# Shaping a nanobody interface against bacterial glutaredoxin

A cysteine, the first of the active-site pair, marks the surface of bacterial glutaredoxin that this nanobody is modelled to cover. The structures are computed, and every effect on binding described here likewise comes from calculation rather than experiment.

Target sequence: MATVEIYASPYCGYCHRAKRLLQDRNIPFEEIDVVMDPKRRQEMVQRAGGAQTVPQVFINGRHIGGSDQLAELDRAGRLQALLDTPENAAGADPA

Starting nanobody sequence: QWQLVESGGGLVQAGGSLRLSCTASGFTFEIILMGWYRQTAGNEREWVAFILSDGRTKYADSVKGRFTISRDNAKNTVYLQMNSLKPEDTAVYYCATLAGEKGSERLYWGQGTPVTVSS

Folding the sequences together gives this model.
């Protein structure tokens, strides 16, 4: 089972776009609120290499980026392959 | 250059009241919400309340019924009315905004205003 995490904030339009993309494809995800939980905001910044913006999407532990990056993966037909690639699989770490 | 300027902090006795204010200026993108956080010595910053531009509000459980957040949209100013203050409310209070940034959104912070509630 793929692990999909979205760091998000309430009423964030780009966050809703990212979530809607996943929902339309029936991909389960955990939403992590960075407004009401500042500890999780610090966690996001560290995992995202210093990025302070929302949304930030992680698939199987891999940092995908924000809403635009997720949409590009989907348009390129690469989203399912990332979902199918476990975080521990050798040779599955993209550069 | 954006700014968040807080005021209204100070020393008050337990059971007392304070009103904090925060004015946002210089933001080029839409401000989605404004809110308050607080940080006690030796602890992580915690969320207190936020208000959306349309007036909807949300509060942390620890302050419900004692604190009221309000907003003057024409001035981009948010207020936090703090009643029935307790010593555990002692903290530095930070104003924050969630506002747009090209292609995304980000939380912006003020410098903080200290509040001390004495027993």
């Amino acid at each position: 089972m793929a692990t999909v995490e979205i760091y998000a904030s309430p009423y964030c339009g780009y966050c809703h776009r990212a979530k809607r993309l996943l929902q339309d494809r029936n991909i389960p995800f955990e939403e992590i609120d960075v407004v009401m939980d500042p500890k999780r905001r610090q966690e996001m910044v560290q995992r995202a290499g210093g990025a302070q913006t929302v949304p930030q999407v992680f698939i199987n532990g891999r940092h995908i980026g924000g809403s635009d990056q997720l949409a590009e993966l989907d348009r390129a037909g690469r989203l399912q392959a990332l979902l199918d690639t476990p975080e521990n699989a050798a040779g599955a770490d993209p550069a | 250059q954006w700014q968040l300027v807080e005021s209204g902090g100070g020393l008050v006795q337990a059971g007392g009241s304070l009103r904090l204010s925060c004015t946002a200026s210089g933001f080029t993108f839409e401000i989605i919400l404004m809110g308050w956080y607080r940080q006690t010595a030796g602890n992580e910053r915690e969320w207190v309340a936020f208000i959306l531009s349309d007036g909807r509000t949300k509060y942390a459980d620890s302050v419900k019924g004692r604190f009221t957040i309000s907003r003057d949209n024409a001035k981009n100013t948010v207020y936090l009315q703090m009643n029935s203050l307790k010593p555990e409310d002692t903290a530095v209070y930070y104003c924050a905004t969630l506002a747009g940034e090209k292609g995304s959104e980000r939380l912006y912070w003020g410098q903080g205003t200290p509040v001390t509630v004495s027993s």

Residues are numbered sequentially along each chain, not by an antibody scheme. The cysteine, target C12, lies in a loop with S9 and Y11. In the starting model, the binder's CDR3 meets C12 and runs along target Q52 to V54, while CDR2 and the framework cover target Y11, V35 and M36. Each candidate is compared with the parent, the best design so far, and only a mutation that improves on it is carried forward.

## 1. L98G

Binder L98, in CDR3, rests against target S9. For L98G, predicted binding to the target is lower, and the parent stands. The candidate cannot be placed reliably, so its contacts are unknown. Removing the side chain probably leaves a gap where leucine supplies nonpolar surface.

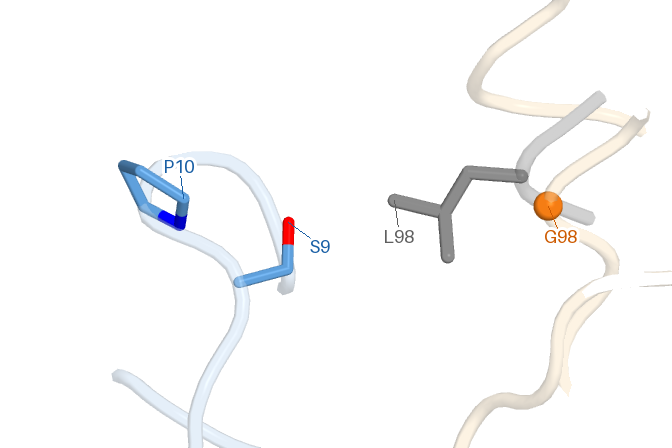
Binder L98G beside target S9 and P10, with the old side chain in gray, the new residue in orange and target residues in blue. In every panel, a dashed line is a polar contact in that particular model; only those that persist from model to model count as bonds in the text.

## 2. F50Y

Binder F50, in CDR2, lies against target P10, Y11, V35 and M36. The F50Y variant, set against the parent, is predicted to be a weaker binder. No dependable arrangement emerges, but the added hydroxyl may be costly to bury in this largely hydrophobic patch.

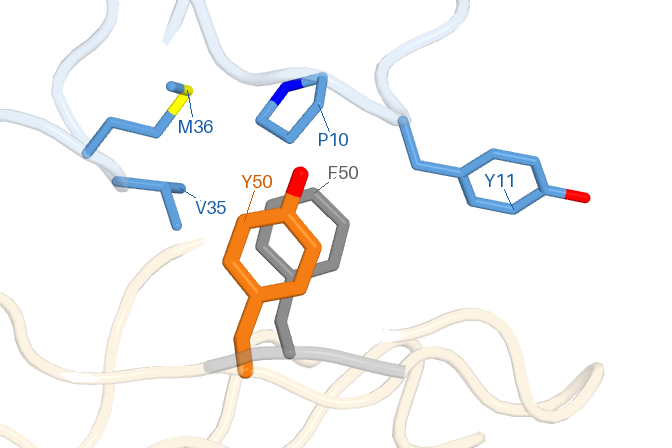
Binder F50Y with target P10, Y11, V35 and M36.

## 3. I32L

Binder I32, in CDR1, only grazes target Y11. Relative to the parent, I32L makes the nanobody a far poorer binder in the model, with no trustworthy placement. So light a contact does not explain the loss. Isoleucine branches next to the backbone and may support CDR1 in a way that leucine cannot.

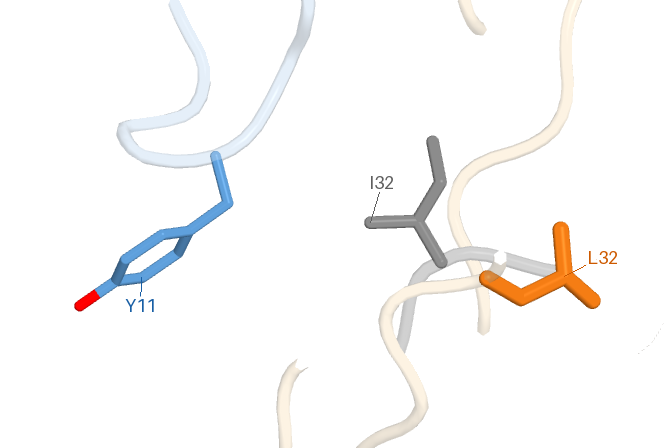
Binder I32L next to target Y11.

## 4. G103Y

Binder G103, in CDR3, brushes target Y14. On this prediction, G103Y would make binding about the same, so glycine stays. The new tyrosine sits against target Y14 and D68. Whatever that contact contributes may be offset by the loss of glycine's flexibility.

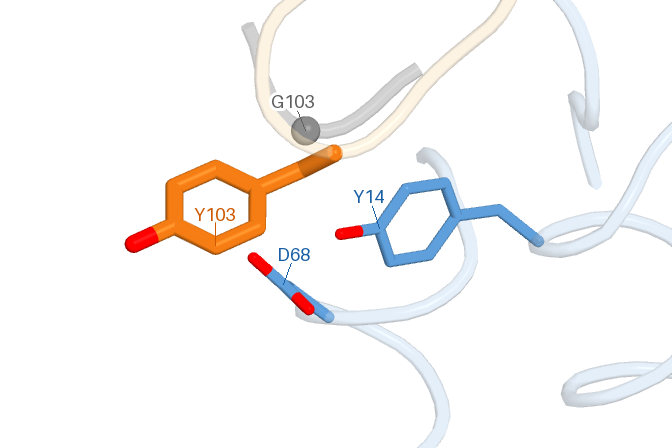
Binder G103Y with target Y14 and D68.

## 5. S104Y

Binder S104, in CDR3, contacts target T53. S104Y is expected to leave the strength of the complex essentially unchanged and is not kept. Tyrosine still meets T53, as binder R106 now does too. However, binder Y37 loses its packing against target V35, and binder E105 loses its hydrogen bond to the backbone of target G13. The gains and losses plausibly cancel.

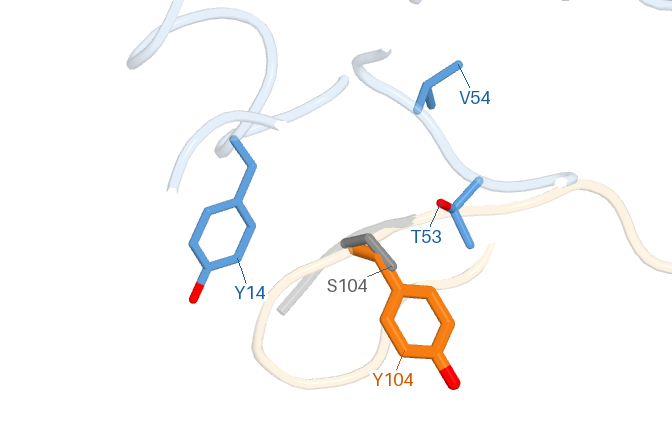
Binder S104Y with target Y14, T53 and V54.

## 6. R106H

Binder R106, in CDR3, lies along target Q52 and hydrogen-bonds to it. Modelled binding with R106H worsens, and arginine remains. The candidate's position is uncertain, but histidine, shorter and mostly neutral, may be unable to reproduce arginine's pairing with the glutamine.

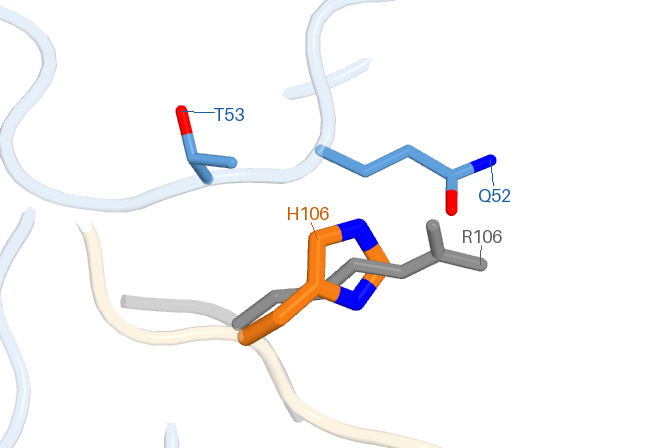
Binder R106H beside target Q52 and T53.

## 7. R106W

Tryptophan now replaces the same binder arginine, the partner of target Q52. For R106W, computed binding is lower, and the parent is retained. There is no reliable structure from which to read contacts. A rigid ring system seems a poor substitute for a flexible chain ending in hydrogen-bond donors.

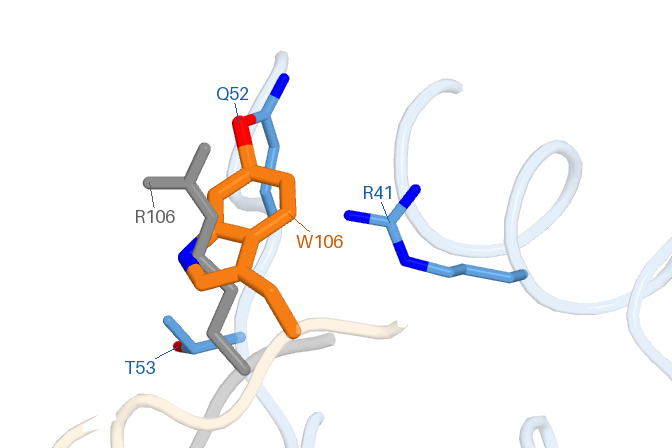
Binder R106W with target R41, Q52 and T53.

## 8. S104G

This mutation removes the side chain of binder S104, which rests on target T53. The S104G variant, set against the parent, is predicted to be a far stronger binder and becomes the new parent. Glycine itself only skims target Y14, T53 and V54, but binder L98 now reaches target V35, and binder E101 reaches target T53. The benefit therefore looks indirect: glycine permits backbone angles that other residues disfavor, which may let CDR3 settle onto the target.

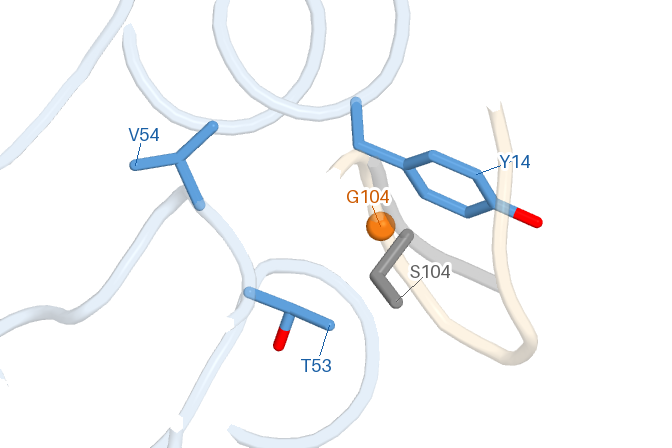
Binder S104G with target Y14, T53 and V54.

## 9. G104L

Binder G104 makes only glancing contact with target Y14, T53 and V54. Relative to the parent, G104L is predicted to make the nanobody a much poorer binder, so glycine stays. The complex cannot be modelled with confidence. Leucine may prevent the loop conformation that glycine allows.

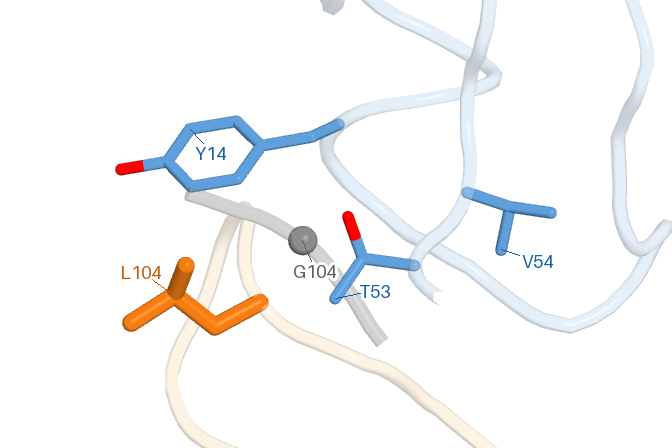
Binder G104L near target Y14, T53 and V54.

## 10. G104M

Methionine offers an unbranched side chain where binder G104 skims target Y14, T53 and V54. On this prediction, G104M would make binding far weaker, and it is dropped. Its contacts are unresolved, but the result suggests that a flexible side chain cannot replace a flexible backbone.

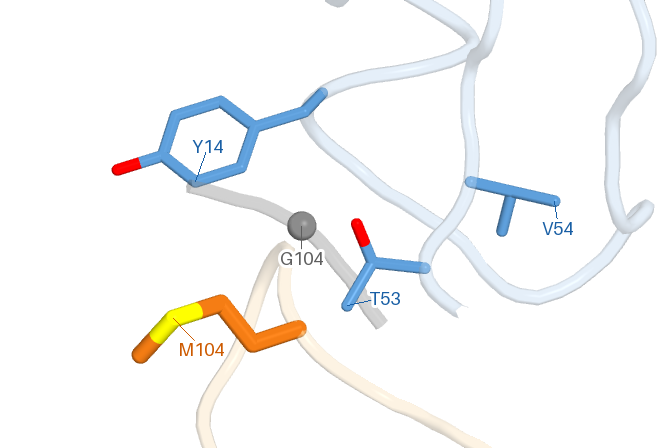
Binder G104M near target Y14, T53 and V54.

## 11. R106T

In the parent carrying S104G, binder R106 still packs against and hydrogen-bonds to target Q52. R106T is expected to weaken the complex and is not kept. Threonine forms hydrogen bonds to target R41 and the Q52 backbone, and touches T53. These apparently fail to repay the loss of arginine's packing along Q52, perhaps because polar groups must shed water to pair.

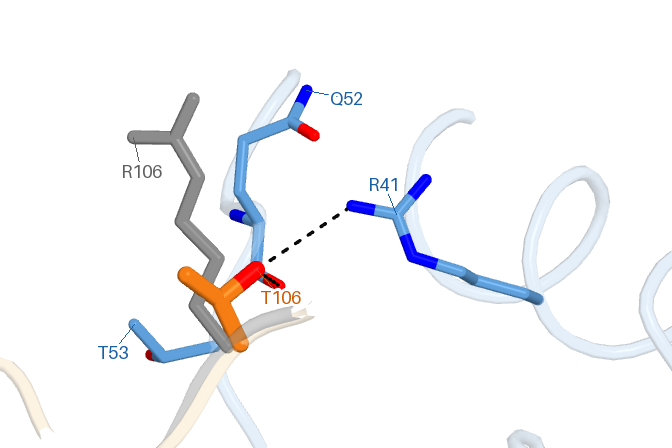
Binder R106T with target R41, Q52 and T53.

## 12. R106S

Serine takes the place of binder R106 alongside target Q52. Predicted binding with R106S worsens, leaving the parent in place. Serine hydrogen-bonds to the Q52 backbone but no longer packs against the residue. Arginine's reach thus seems to matter as well as its polarity.

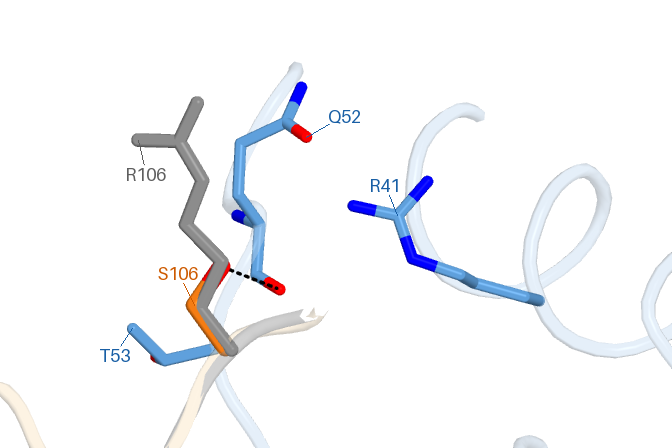
Binder R106S with target R41, Q52 and T53.

## 13. G104R

A long, charged residue replaces binder G104, which lightly touches target Y14, T53 and V54. For G104R, modelled binding is far lower, and glycine remains. No convincing placement is found. Since charged and hydrophobic replacements fare alike, the likely common cause is the loss of glycine's backbone freedom.

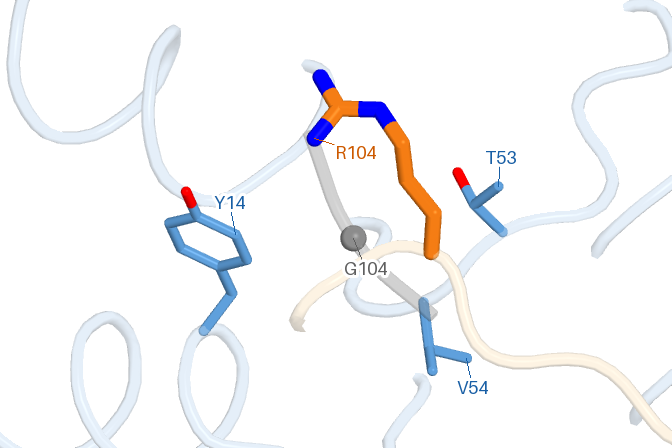
Binder G104R near target Y14, T53 and V54.

## 14. G103W

In the current parent, binder G103 brushes target Y14, V54 and D68. The G103W variant is a weaker binder than the parent in the model and is set aside. Despite its size, tryptophan only grazes those residues and target T53. It may restrict the loop without the compensating packing that tyrosine finds, although the two candidates have different parents.

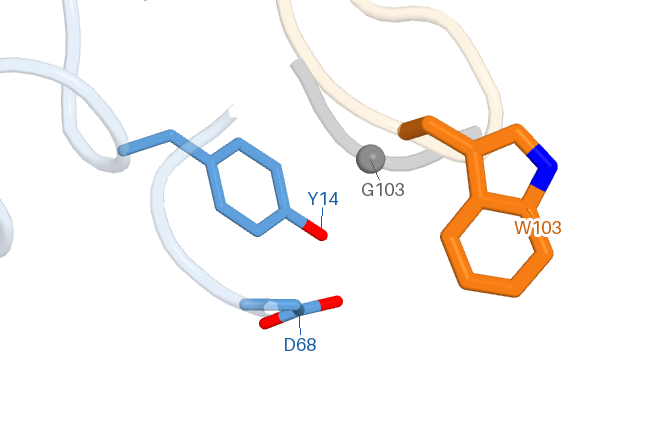
Binder G103W with target Y14 and D68.

## 15. L98F

Binder L98 now rests against target V35. Relative to the parent, L98F is predicted to make the nanobody a better binder, and it is carried forward with S104G. Phenylalanine contacts target S9, Y11, C12, V35 and V54, although binder E105 loses its hydrogen bond to the target G13 backbone. The larger ring probably fills the space between the target's loops more fully, consistent with the predicted loss when glycine empties it.

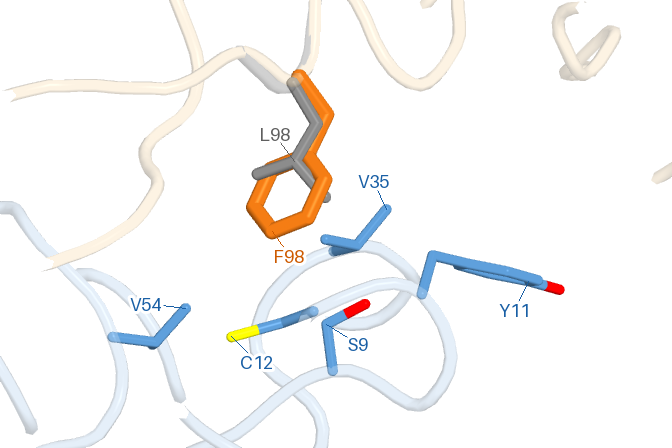
Binder L98F among target S9, Y11, C12, V35 and V54.

## 16. E105Y

Binder E105, in CDR3, touches target C12, and its backbone hydrogen-bonds to that of target V54. On this prediction, E105Y would make little difference to binding, so the parent stands. Tyrosine preserves both interactions and adds contact with target Y14. The position may work mainly through its backbone, with the ring contributing about as much as it costs to accommodate.

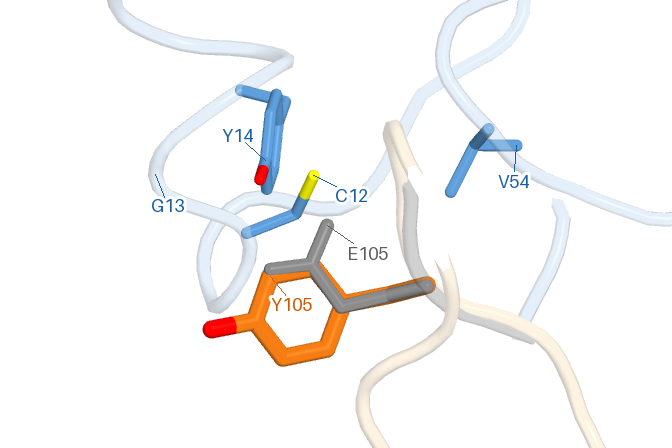
Binder E105Y with target C12, G13, Y14 and V54.

## 17. L107F

Binder L107, in CDR3, just reaches target V34, V35 and R41. L107F is expected to weaken the complex, and leucine is retained. The new ring presses against V35 and R41, while binder F98 loses its contact with V35. The phenylalanines appear to compete for the same valine, so closer packing at one position disturbs the other.

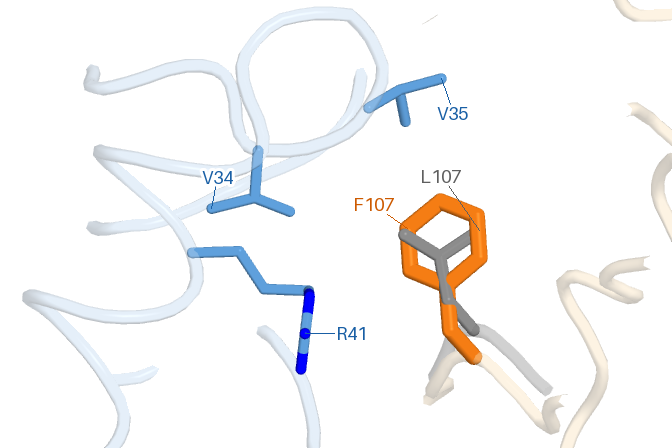
Binder L107F beside target V34, V35 and R41.

## 18. E105A

This mutation trims binder E105, which meets target C12 and pairs with the V54 backbone, to a methyl side chain. Computed binding with E105A improves, and it joins L98F/S104G in the parent. Alanine keeps both interactions, and binder L33 gains contact with target V35. Having already lost its bond to target G13, glutamate may carry a charge that is costly to desolvate. Alanine would remove that cost without tyrosine's bulk.

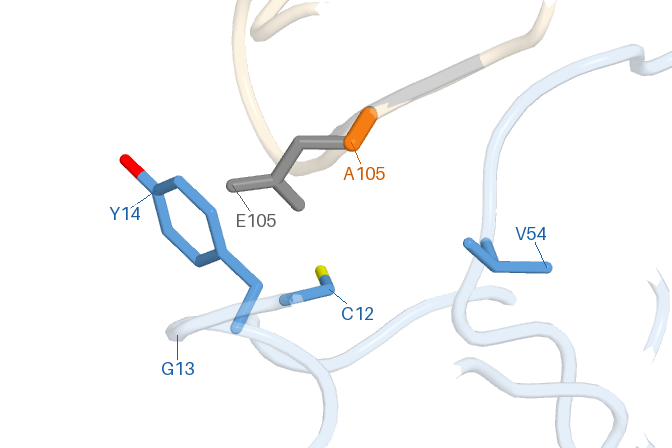
Binder E105A with target C12, G13, Y14 and V54.

## 19. G104V

Binder G104 now skims target C12, Y14, V54 and P55. For G104V, predicted binding is lower, and glycine stays. Valine packs against target Y14, but binder E101 loses its packing with target T53, and binder A105 with target C12. A more constrained backbone probably shifts these neighbors out of place.

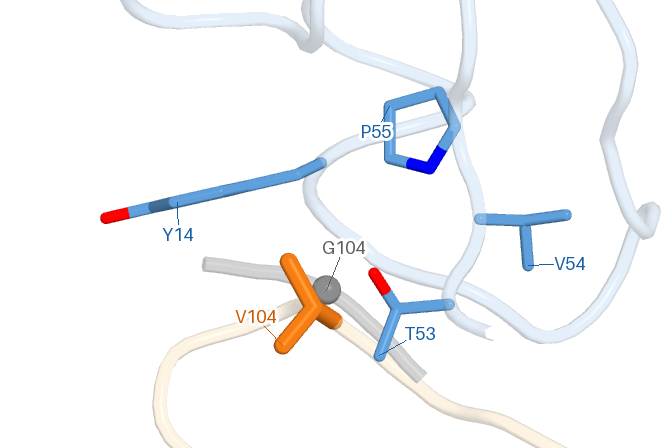
Binder G104V with target Y14, T53, V54 and P55.

## What this target favors

The best design overall is L98F/S104G/E105A, which has a confidently modelled interface and is predicted to bind far better than the starting nanobody.

Final sequence: QWQLVESGGGLVQAGGSLRLSCTASGFTFEIILMGWYRQTAGNEREWVAFILSDGRTKYADSVKGRFTISRDNAKNTVYLQMNSLKPEDTAVYYCATFAGEKGGARLYWGQGTPVTVSS

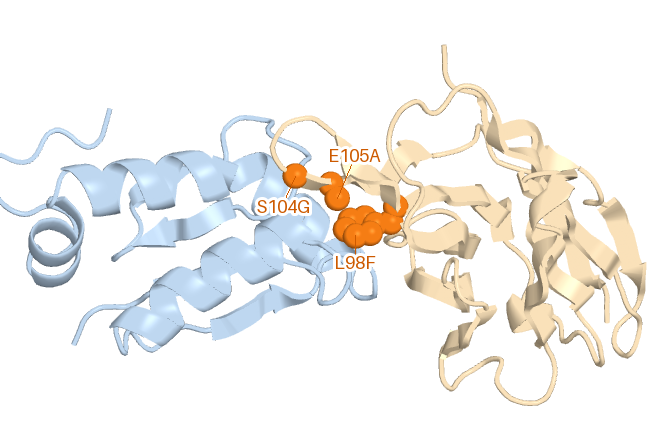
The whole final complex, with the target in pale blue, the binder in pale orange and L98F/S104G/E105A marked by orange spheres.

The predictions favor a hydrophobic surface over target Y11, V35 and M36. Binder I32, L33, F50 and L52 surround Y11, and F98 bridges target S9, C12, V35 and V54. Phenylalanine is preferred to leucine at 98 and to tyrosine at 50, and isoleucine to leucine at 32. In the binder's framework, Y37 hydrogen-bonds to the backbone of target V35, W47 meets target M36 and E44 meets target K39, though no candidate tests these positions.

Along target Q52 to V54, the predictions favor a pliable CDR3. Glycine at binder 104 gives the largest gain, alanine at 105 suffices to touch C12 while its backbone pairs with V54, and arginine at 106 outperforms every replacement tried beside Q52. They disfavor each side chain tried at 104 relative to glycine, as well as tryptophan at 103 and phenylalanine at 107, while tyrosine at 103 or 105 brings no clear gain. Among these candidates, added bulk improves predicted binding only at position 98, where the target's loops converge.